Minibinder edits against a Chloroflexota HRDC domain-containing protein

The target is an HRDC domain-containing protein from Chloroflexota.

Target sequence: MSSQTKESIEFELLTTSQQIADLARTLSAESDIAIDTESNSRHGYPEKVCLIQVATKSHVYLIDTLAVDDMAPFGEVLADESVMKVAQGAEYDVRCLDRQWGFRIRNLFDTAIAARFVGMERTGLSALIETLLGVTIPKLARLQKSDWARRPLSPEALSYAATDVSHLLDLRKILDSKLRALSRSTWAAEEFERTEDIRYTGPDPDTAFLSIKGSRKLNGQQKAVLKRLFSVREAEARQRDRPPYFVLPHETLLLLASEPKSDLASIPALKRQHRSRLGRQLRTAIQQGFTDPPIKNPPRSRGIPTTPITIERLQKLKKWRLKLGEQLTLDPALLWPMASLERLAKSPHTLDAELGSPDVRRWQREEFAAALGAALG

Starting binder: MLSDYFKDEEEAYAYFALKAWFLGLNFNEDDMEDLLKFLDEAEKRGEDVLKDPFSFIRRFADYYR

Structure prediction before any mutation:
Amino acid sequence: MSSQTKESIEFELLTTSQQIADLARTLSAESDIAIDTESNSRHGYPEKVCLIQVATKSHVYLIDTLAVDDMAPFGEVLADESVMKVAQGAEYDVRCLDRQWGFRIRNLFDTAIAARFVGMERTGLSALIETLLGVTIPKLARLQKSDWARRPLSPEALSYAATDVSHLLDLRKILDSKLRALSRSTWAAEEFERTEDIRYTGPDPDTAFLSIKGSRKLNGQQKAVLKRLFSVREAEARQRDRPPYFVLPHETLLLLASEPKSDLASIPALKRQHRSRLGRQLRTAIQQGFTDPPIKNPPRSRGIPTTPITIERLQKLKKWRLKLGEQLTLDPALLWPMASLERLAKSPHTLDAELGSPDVRRWQREEFAAALGAALG
Amino acid sequence: MLSDYFKDEEEAYAYFALKAWFLGLNFNEDDMEDLLKFLDEAEKRGEDVLKDPFSFIRRFADYYR
Repeated sequence: MSSQTKESIEFELLTTSQQIADLARTLSAESDIAIDTESNSRHGYPEKVCLIQVATKSHVYLIDTLAVDDMAPFGEVLADESVMKVAQGAEYDVRCLDRQWGFRIRNLFDTAIAARFVGMERTGLSALIETLLGVTIPKLARLQKSDWARRPLSPEALSYAATDVSHLLDLRKILDSKLRALSRSTWAAEEFERTEDIRYTGPDPDTAFLSIKGSRKLNGQQKAVLKRLFSVREAEARQRDRPPYFVLPHETLLLLASEPKSDLASIPALKRQHRSRLGRQLRTAIQQGFTDPPIKNPPRSRGIPTTPITIERLQKLKKWRLKLGEQLTLDPALLWPMASLERLAKSPHTLDAELGSPDVRRWQREEFAAALGAALG
Repeated sequence: MLSDYFKDEEEAYAYFALKAWFLGLNFNEDDMEDLLKFLDEAEKRGEDVLKDPFSFIRRFADYYR
């Protein structure tokens, strides 16, 4: 197969609700379409979908989601089971579309998931295009960092976005054929269905602050203060439309939590803001955190074995999964959920109940339940 | 490659924590330390994590959680 680089992708930029309604009618007649999104995740908070790319067999469309008032006709195409949506690593797109418009994708084919099930080690989009299509796509880090909310978008940014979506339908054809040859189409289909069902839930407000670097060393009362400070930074980040780490560094949050009598005026990150609304909110958060119940560290890593027999069982089950992966030329992580192995290591007599767990896929149960039972014996 | 994308380790840490939150993964600091070790290993193998960080984080979660 000859190698070819696609450099001049023609596209149509859509900026009006009428254009979206017209596009939706065109797309409803297609058997499959490719989709991708661009968000302003490095520049805004919470991030927004700023551009949606769509490819048919013959054309590429770029939707300016910031300009279009009525996206609902496109949402109907996403939900239309007669039209396959091809995407790469679609979990992000599903969550974005749900958060921003409540849209649901039905009839999904995820090229990254499919690539995993055919045994590929490199499943990133550029790697798939190069390996399966023989086309080299230049990596343009500057364009990956683009502020996708900026208007107008440069011609270079638009061409970059159009290129990303333009290969997906060709990838699907190859990957679908490989899945069928391996008799793994139903495995991948179940994973596509699970991706379709994902909803955006956002960070857990009770525990999100525990990701702050250094938070584990704080005592319980200091953690309660940090939780309040974290919420203040979150609210300020949303108000400023900027990522939280650009609002205040984690060192400042830790300092205020650990040394709550600190003079805010003396803290470098707060020199210009200690008399502002943010400074007042930080002082209030410190006072409130002192009266909140102390917060305990969560256990390190869910399912850490606590007894010698549990440790031994878990190692045996992990070895079983590794051997199975070698036999099938598949990543062991696909073959059985770690959380399920951890539960079985603690309570091996619960195997039948575990096979019905929502973590365990139907295809995993059908293929590996007997072998798993033997590995427990 | 990661040094070209981030100013320092703090920015990289914060970036991946935000991405994990977006996926609903509620990682604490211990989870983040393990994720960054997983990232170091992927980077040594030449994997282009930044092209699709969400798939990377999901693979980590499937392996460790």

All structures and changes in binding described here come from prediction, not measurement.

1. The mutant L18F, D52N, F54Y, Y64A is predicted to diminish binding sharply. In the binder's first helix, L18 lies against the target's Y45, P244 and Y245, whereas F18 keeps only Y45 and the pose shifts. N52 and Y54 add contacts and Y64 had little to lose, so the bulkier F18 is a suspect, though not isolated.

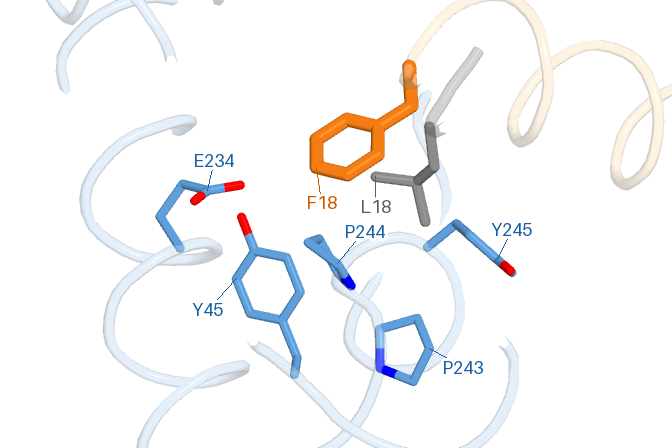
L18F beside the target's Y45, P244 and Y245, with the old side chain gray, the new one orange and target residues blue. Here and below, any dashes link polar atoms that lie close in one sampled model; the text goes by what most predictions agree on, which may be fewer bonds.

2. R59Q, in the third helix, is predicted to boost binding. R59 has no lasting contact, and Q59 only grazes the target's R116 and T123, while binder E47 gains a hydrogen bond to the T123 backbone. Removing a positive charge near R116 may help. This mutant becomes the running best.

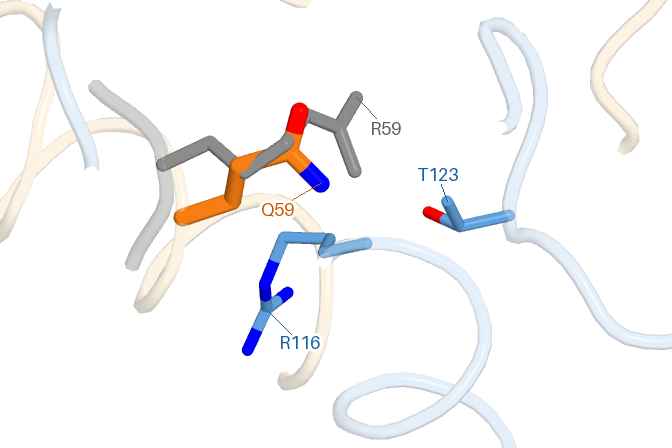
R59Q with the target's R116 and T123.

3. With W21S, N28H, E33Y and F56Y, predicted binding is essentially unchanged. Serine gives up the tryptophan's packing on the target's P203, A208 and F230, and Y33 loses a salt bridge to target R216. H28 now rests against R216 and R300, which may compensate, but the contacts do not really explain such tolerance. The edits are dropped.

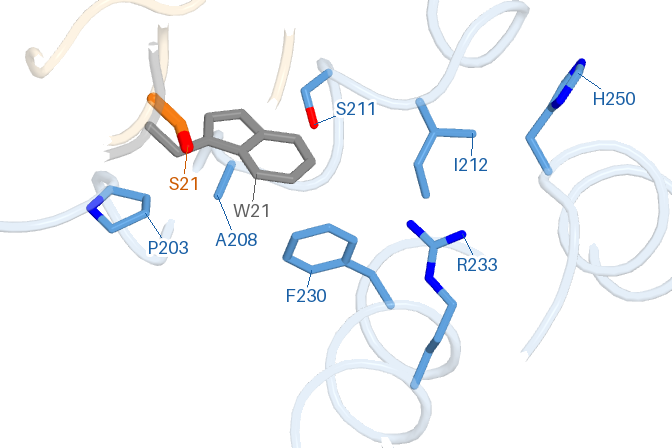
W21S with the target's P203, A208, S211 and F230.

4. Combining M32Y and R45W in the second helix is predicted to diminish binding greatly. Both old residues hardly reach the target, whereas Y32 lies along its S211 to K213 and W45 meets its G124. Yet binder Y13 loses its hydrogen bond to S211, and Y5 and E11 lose contacts with target R42. The added bulk may unseat existing interactions, and neither edit is kept.

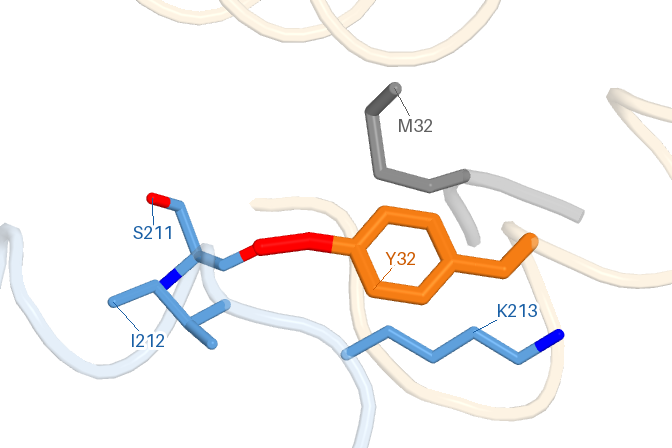
M32Y with the target's S211, I212 and K213.

5. E11Q is predicted to diminish binding. From the first helix, E11 forms a salt bridge with the target's R42 and leans on Y245 and F246, while neutral Q11 merely brushes F246. Backbone hydrogen bonds from binder D4 and Y5 also go, suggesting that this end of the binder loosens. E11 stays.

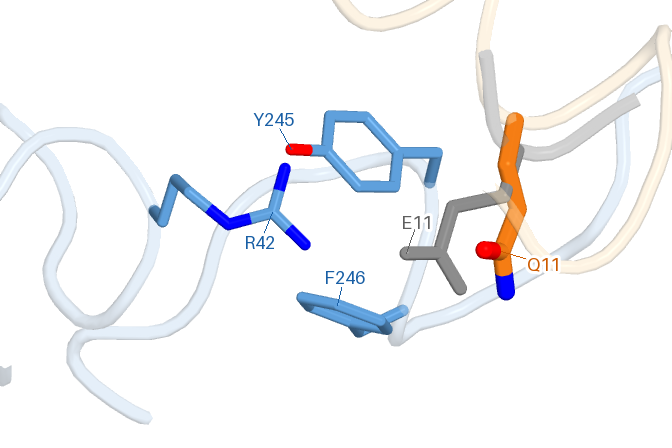
E11Q with the target's R42, Y245 and F246.

6. A boost in binding is predicted for Y5N with L23H. At the end of the first helix, H23 keeps leucine's backbone hydrogen bond to the target's R95, lies against Y92, R95 and Y200, and hydrogen-bonds to target E47. A polar ring plausibly suits this mix of aromatic and charged neighbors. N5, in the opening loop, sheds tyrosine's packing but retains its backbone bond to target R42. Binder E11 loses its salt bridge, so that pairing appears dispensable here. Both edits enter the running best, with their shares unresolved.

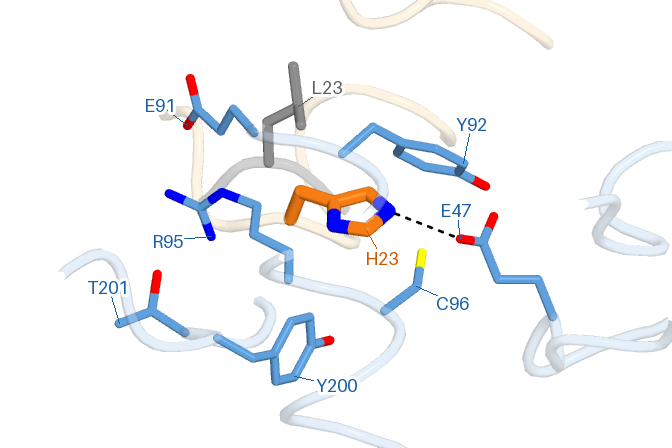
L23H with the target's E47, Y92, R95 and Y200.

7. R45A with E47A is predicted to diminish binding severely, and the mutant cannot be placed reliably on the target. Binder R45 only skims the surface, but E47, in the loop after the second helix, lies against target R122 and hydrogen-bonds to the backbone of T123 and G124. Losing that carboxylate is the likelier cause, though it is not tested alone. Both edits are discarded.

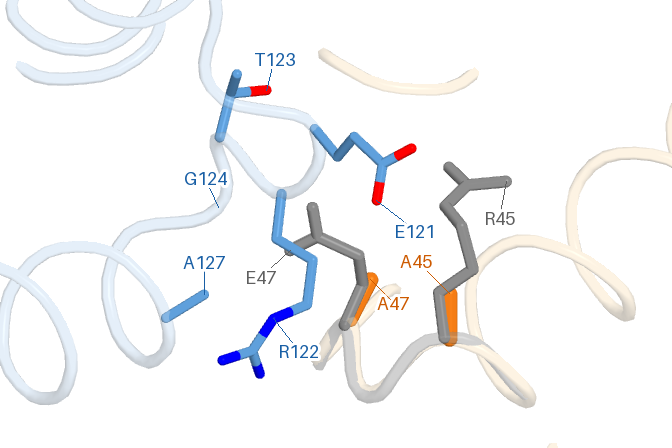
E47A and R45A, laid onto the earlier design's pose, with the target's R122, T123 and G124.

8. On its own, L18W is predicted to diminish binding sharply. Tryptophan keeps leucine's partners and adds the target's S41 and P243, but binder F22 loses target Y200, and E29 loses its backbone bond to target L210. As with F18, a large ring seems to fit here only at the expense of the surrounding interface. Leucine remains.

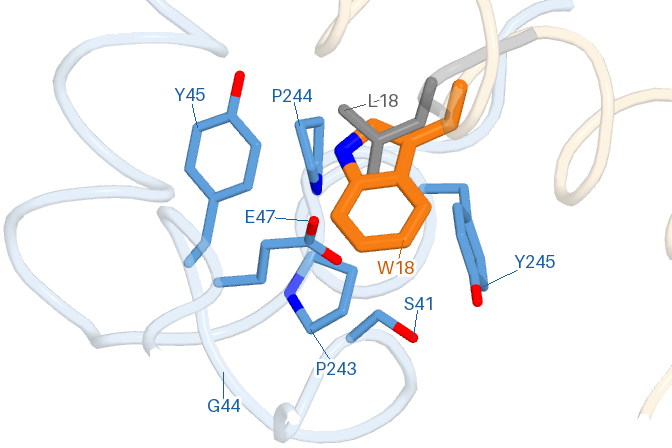
L18W with the target's S41, Y45, P243, P244 and Y245.

9. Together, E10D, L18Q, S55V and Y63R are predicted to boost binding. D10 trades a hydrogen bond to the target's H250 for a salt bridge with K213. In the third helix, V55 brings a small hydrophobic group onto target A112, and R63 pairs with target D331, where serine and tyrosine made only glancing contacts. Slender Q18 touches just P244, while binder W21 regains hydrogen bonds to target A208 and S211. No single edit can be credited, and all pass into the running best.

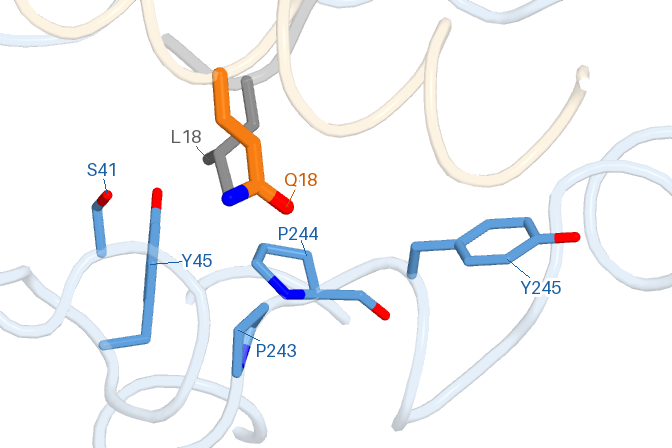
L18Q with the target's Y45, P244 and Y245.

10. The mutant E11K, F27Y, E47F, R58I is predicted to diminish binding heavily. F47 still meets the target's R122 but cannot replace glutamate's hydrogen bonds, and I58 forfeits a salt bridge to target E91. K11 keeps its packing but puts a positive charge near target R42, while Y27 stays peripheral. Any of the charge changes could be responsible, and none of these edits is retained.

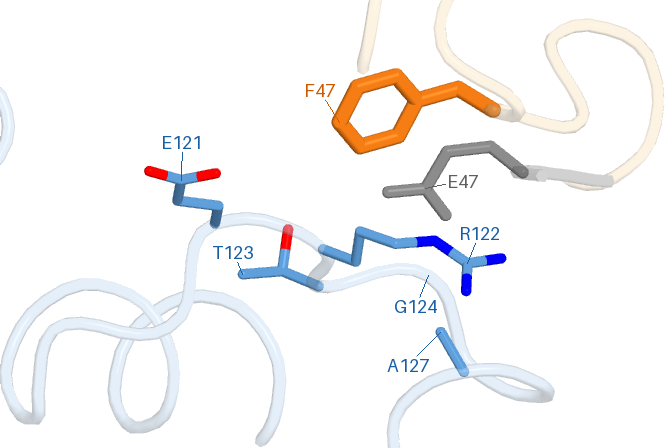
E47F with the target's E121, R122, T123 and G124.

11. Binding is predicted to diminish greatly with Q59Y. In the running best, Q59 has settled against the target's R116 and hydrogen-bonds to T123. Tyrosine holds neither contact, and the pose moves. Since arginine also fares worse, the site appears to prefer a modest, neutral, polar side chain. Q59 stays.

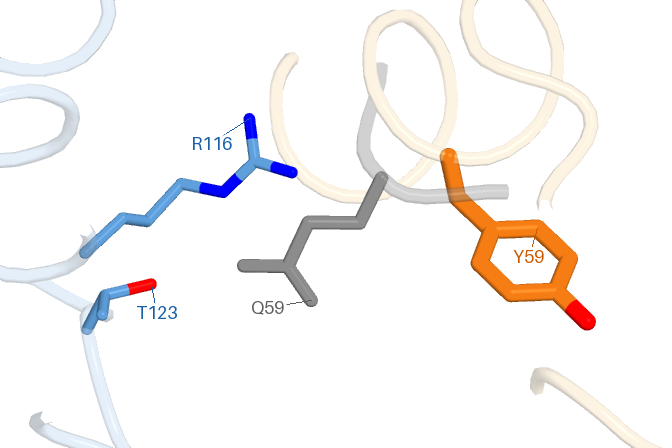
Q59Y with the target's R116 and T123.

12. F22Y plus D31P is predicted to diminish binding. F22, in the first helix, nestles among the target's E47, Y92, R95, C96 and Y200. Y22 leaves these to hydrogen-bond with target Y45 and E234, perhaps because its hydroxyl fits the original pocket poorly. Position 31 has no stable contact either way, but proline could disturb the second helix, so the cause is uncertain. Both are dropped.

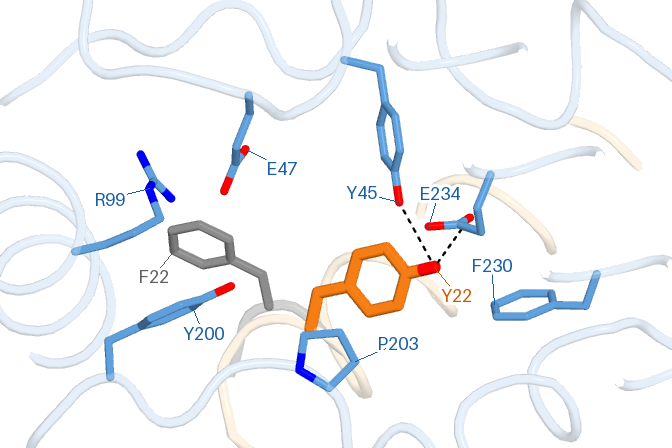
F22Y with the target's Y45, E47, Y200 and E234.

13. E33W leaves predicted binding about where it was. This second-helix position exchanges a salt bridge with the target's R216 for packing against K213, apparently an even trade. The running best keeps E33.

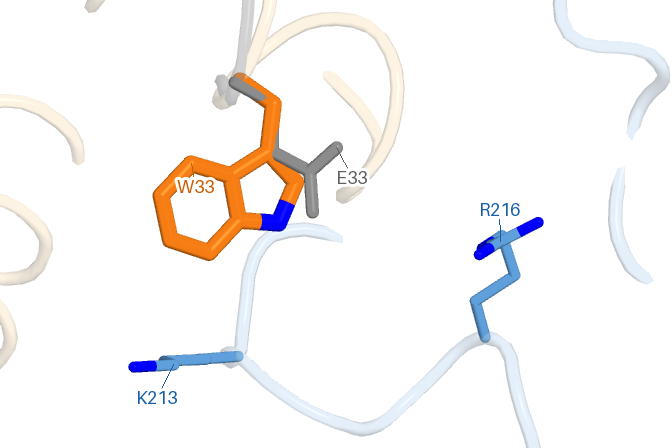
E33W with the target's K213 and R216.

14. Little change in binding is predicted for F16I with K51R. Neither residue at position 16 engages the target. In the loop before the third helix, R51 preserves lysine's salt bridge to target D164 and swaps a hydrogen bond to Y160 for one to the P138 backbone. Either positive side chain seems to serve, and the edits are not adopted.

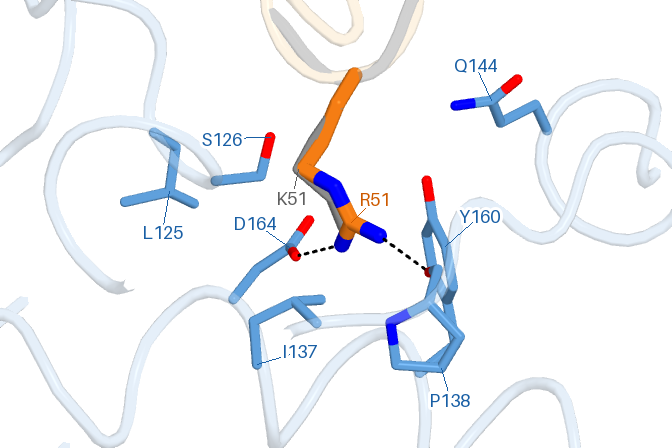
K51R with the target's L125, P138, Y160 and D164.

The best design overall is mutant 9, carrying Y5N, E10D, L18Q, L23H, S55V, Q59 from the R59Q edit, and Y63R. It is predicted to bind far better than the start, with a confidently modelled interface.

Final binder: MLSDNFKDEDEAYAYFAQKAWFHGLNFNEDDMEDLLKFLDEAEKRGEDVLKDPFVFIRQFADRYR

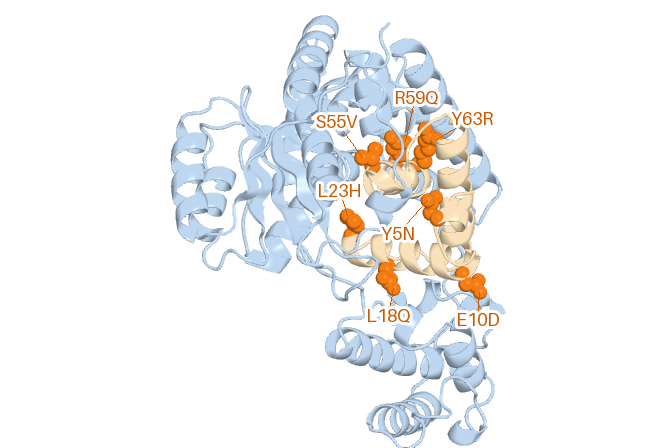
The final complex, with the target pale blue, the binder pale orange and side chains that differ from the start as orange spheres.

The predictions favor a first helix with F22 and H23 against the target's Y92 and R95, E11 against its Y245 and F246, and a nonaromatic residue at 18 beside its P244. Binder W21 covers target P203, A208 and F230, although one mutant does without it.

Around this core, the favored design is largely polar. Binder D10, E29 and D30 meet the target's K213 and R216, and binder E47 holds the target backbone at T123 and G124. Positive side chains at 51, 58 and 63 pair with target D164, E91 and D331, respectively. Small, hydrophobic V55 sits on target A112, and neutral Q59 beside target R116 has the clearest support from single edits.

The predictions argue against large rings at 18 or 59 and against neutralizing E11. Less directly, they disfavor replacing binder E47 or F22, or putting aromatics at 32 and 45 together. On this target, extra contacts at an edited position are a poor guide when the rest of the interface loses its hold.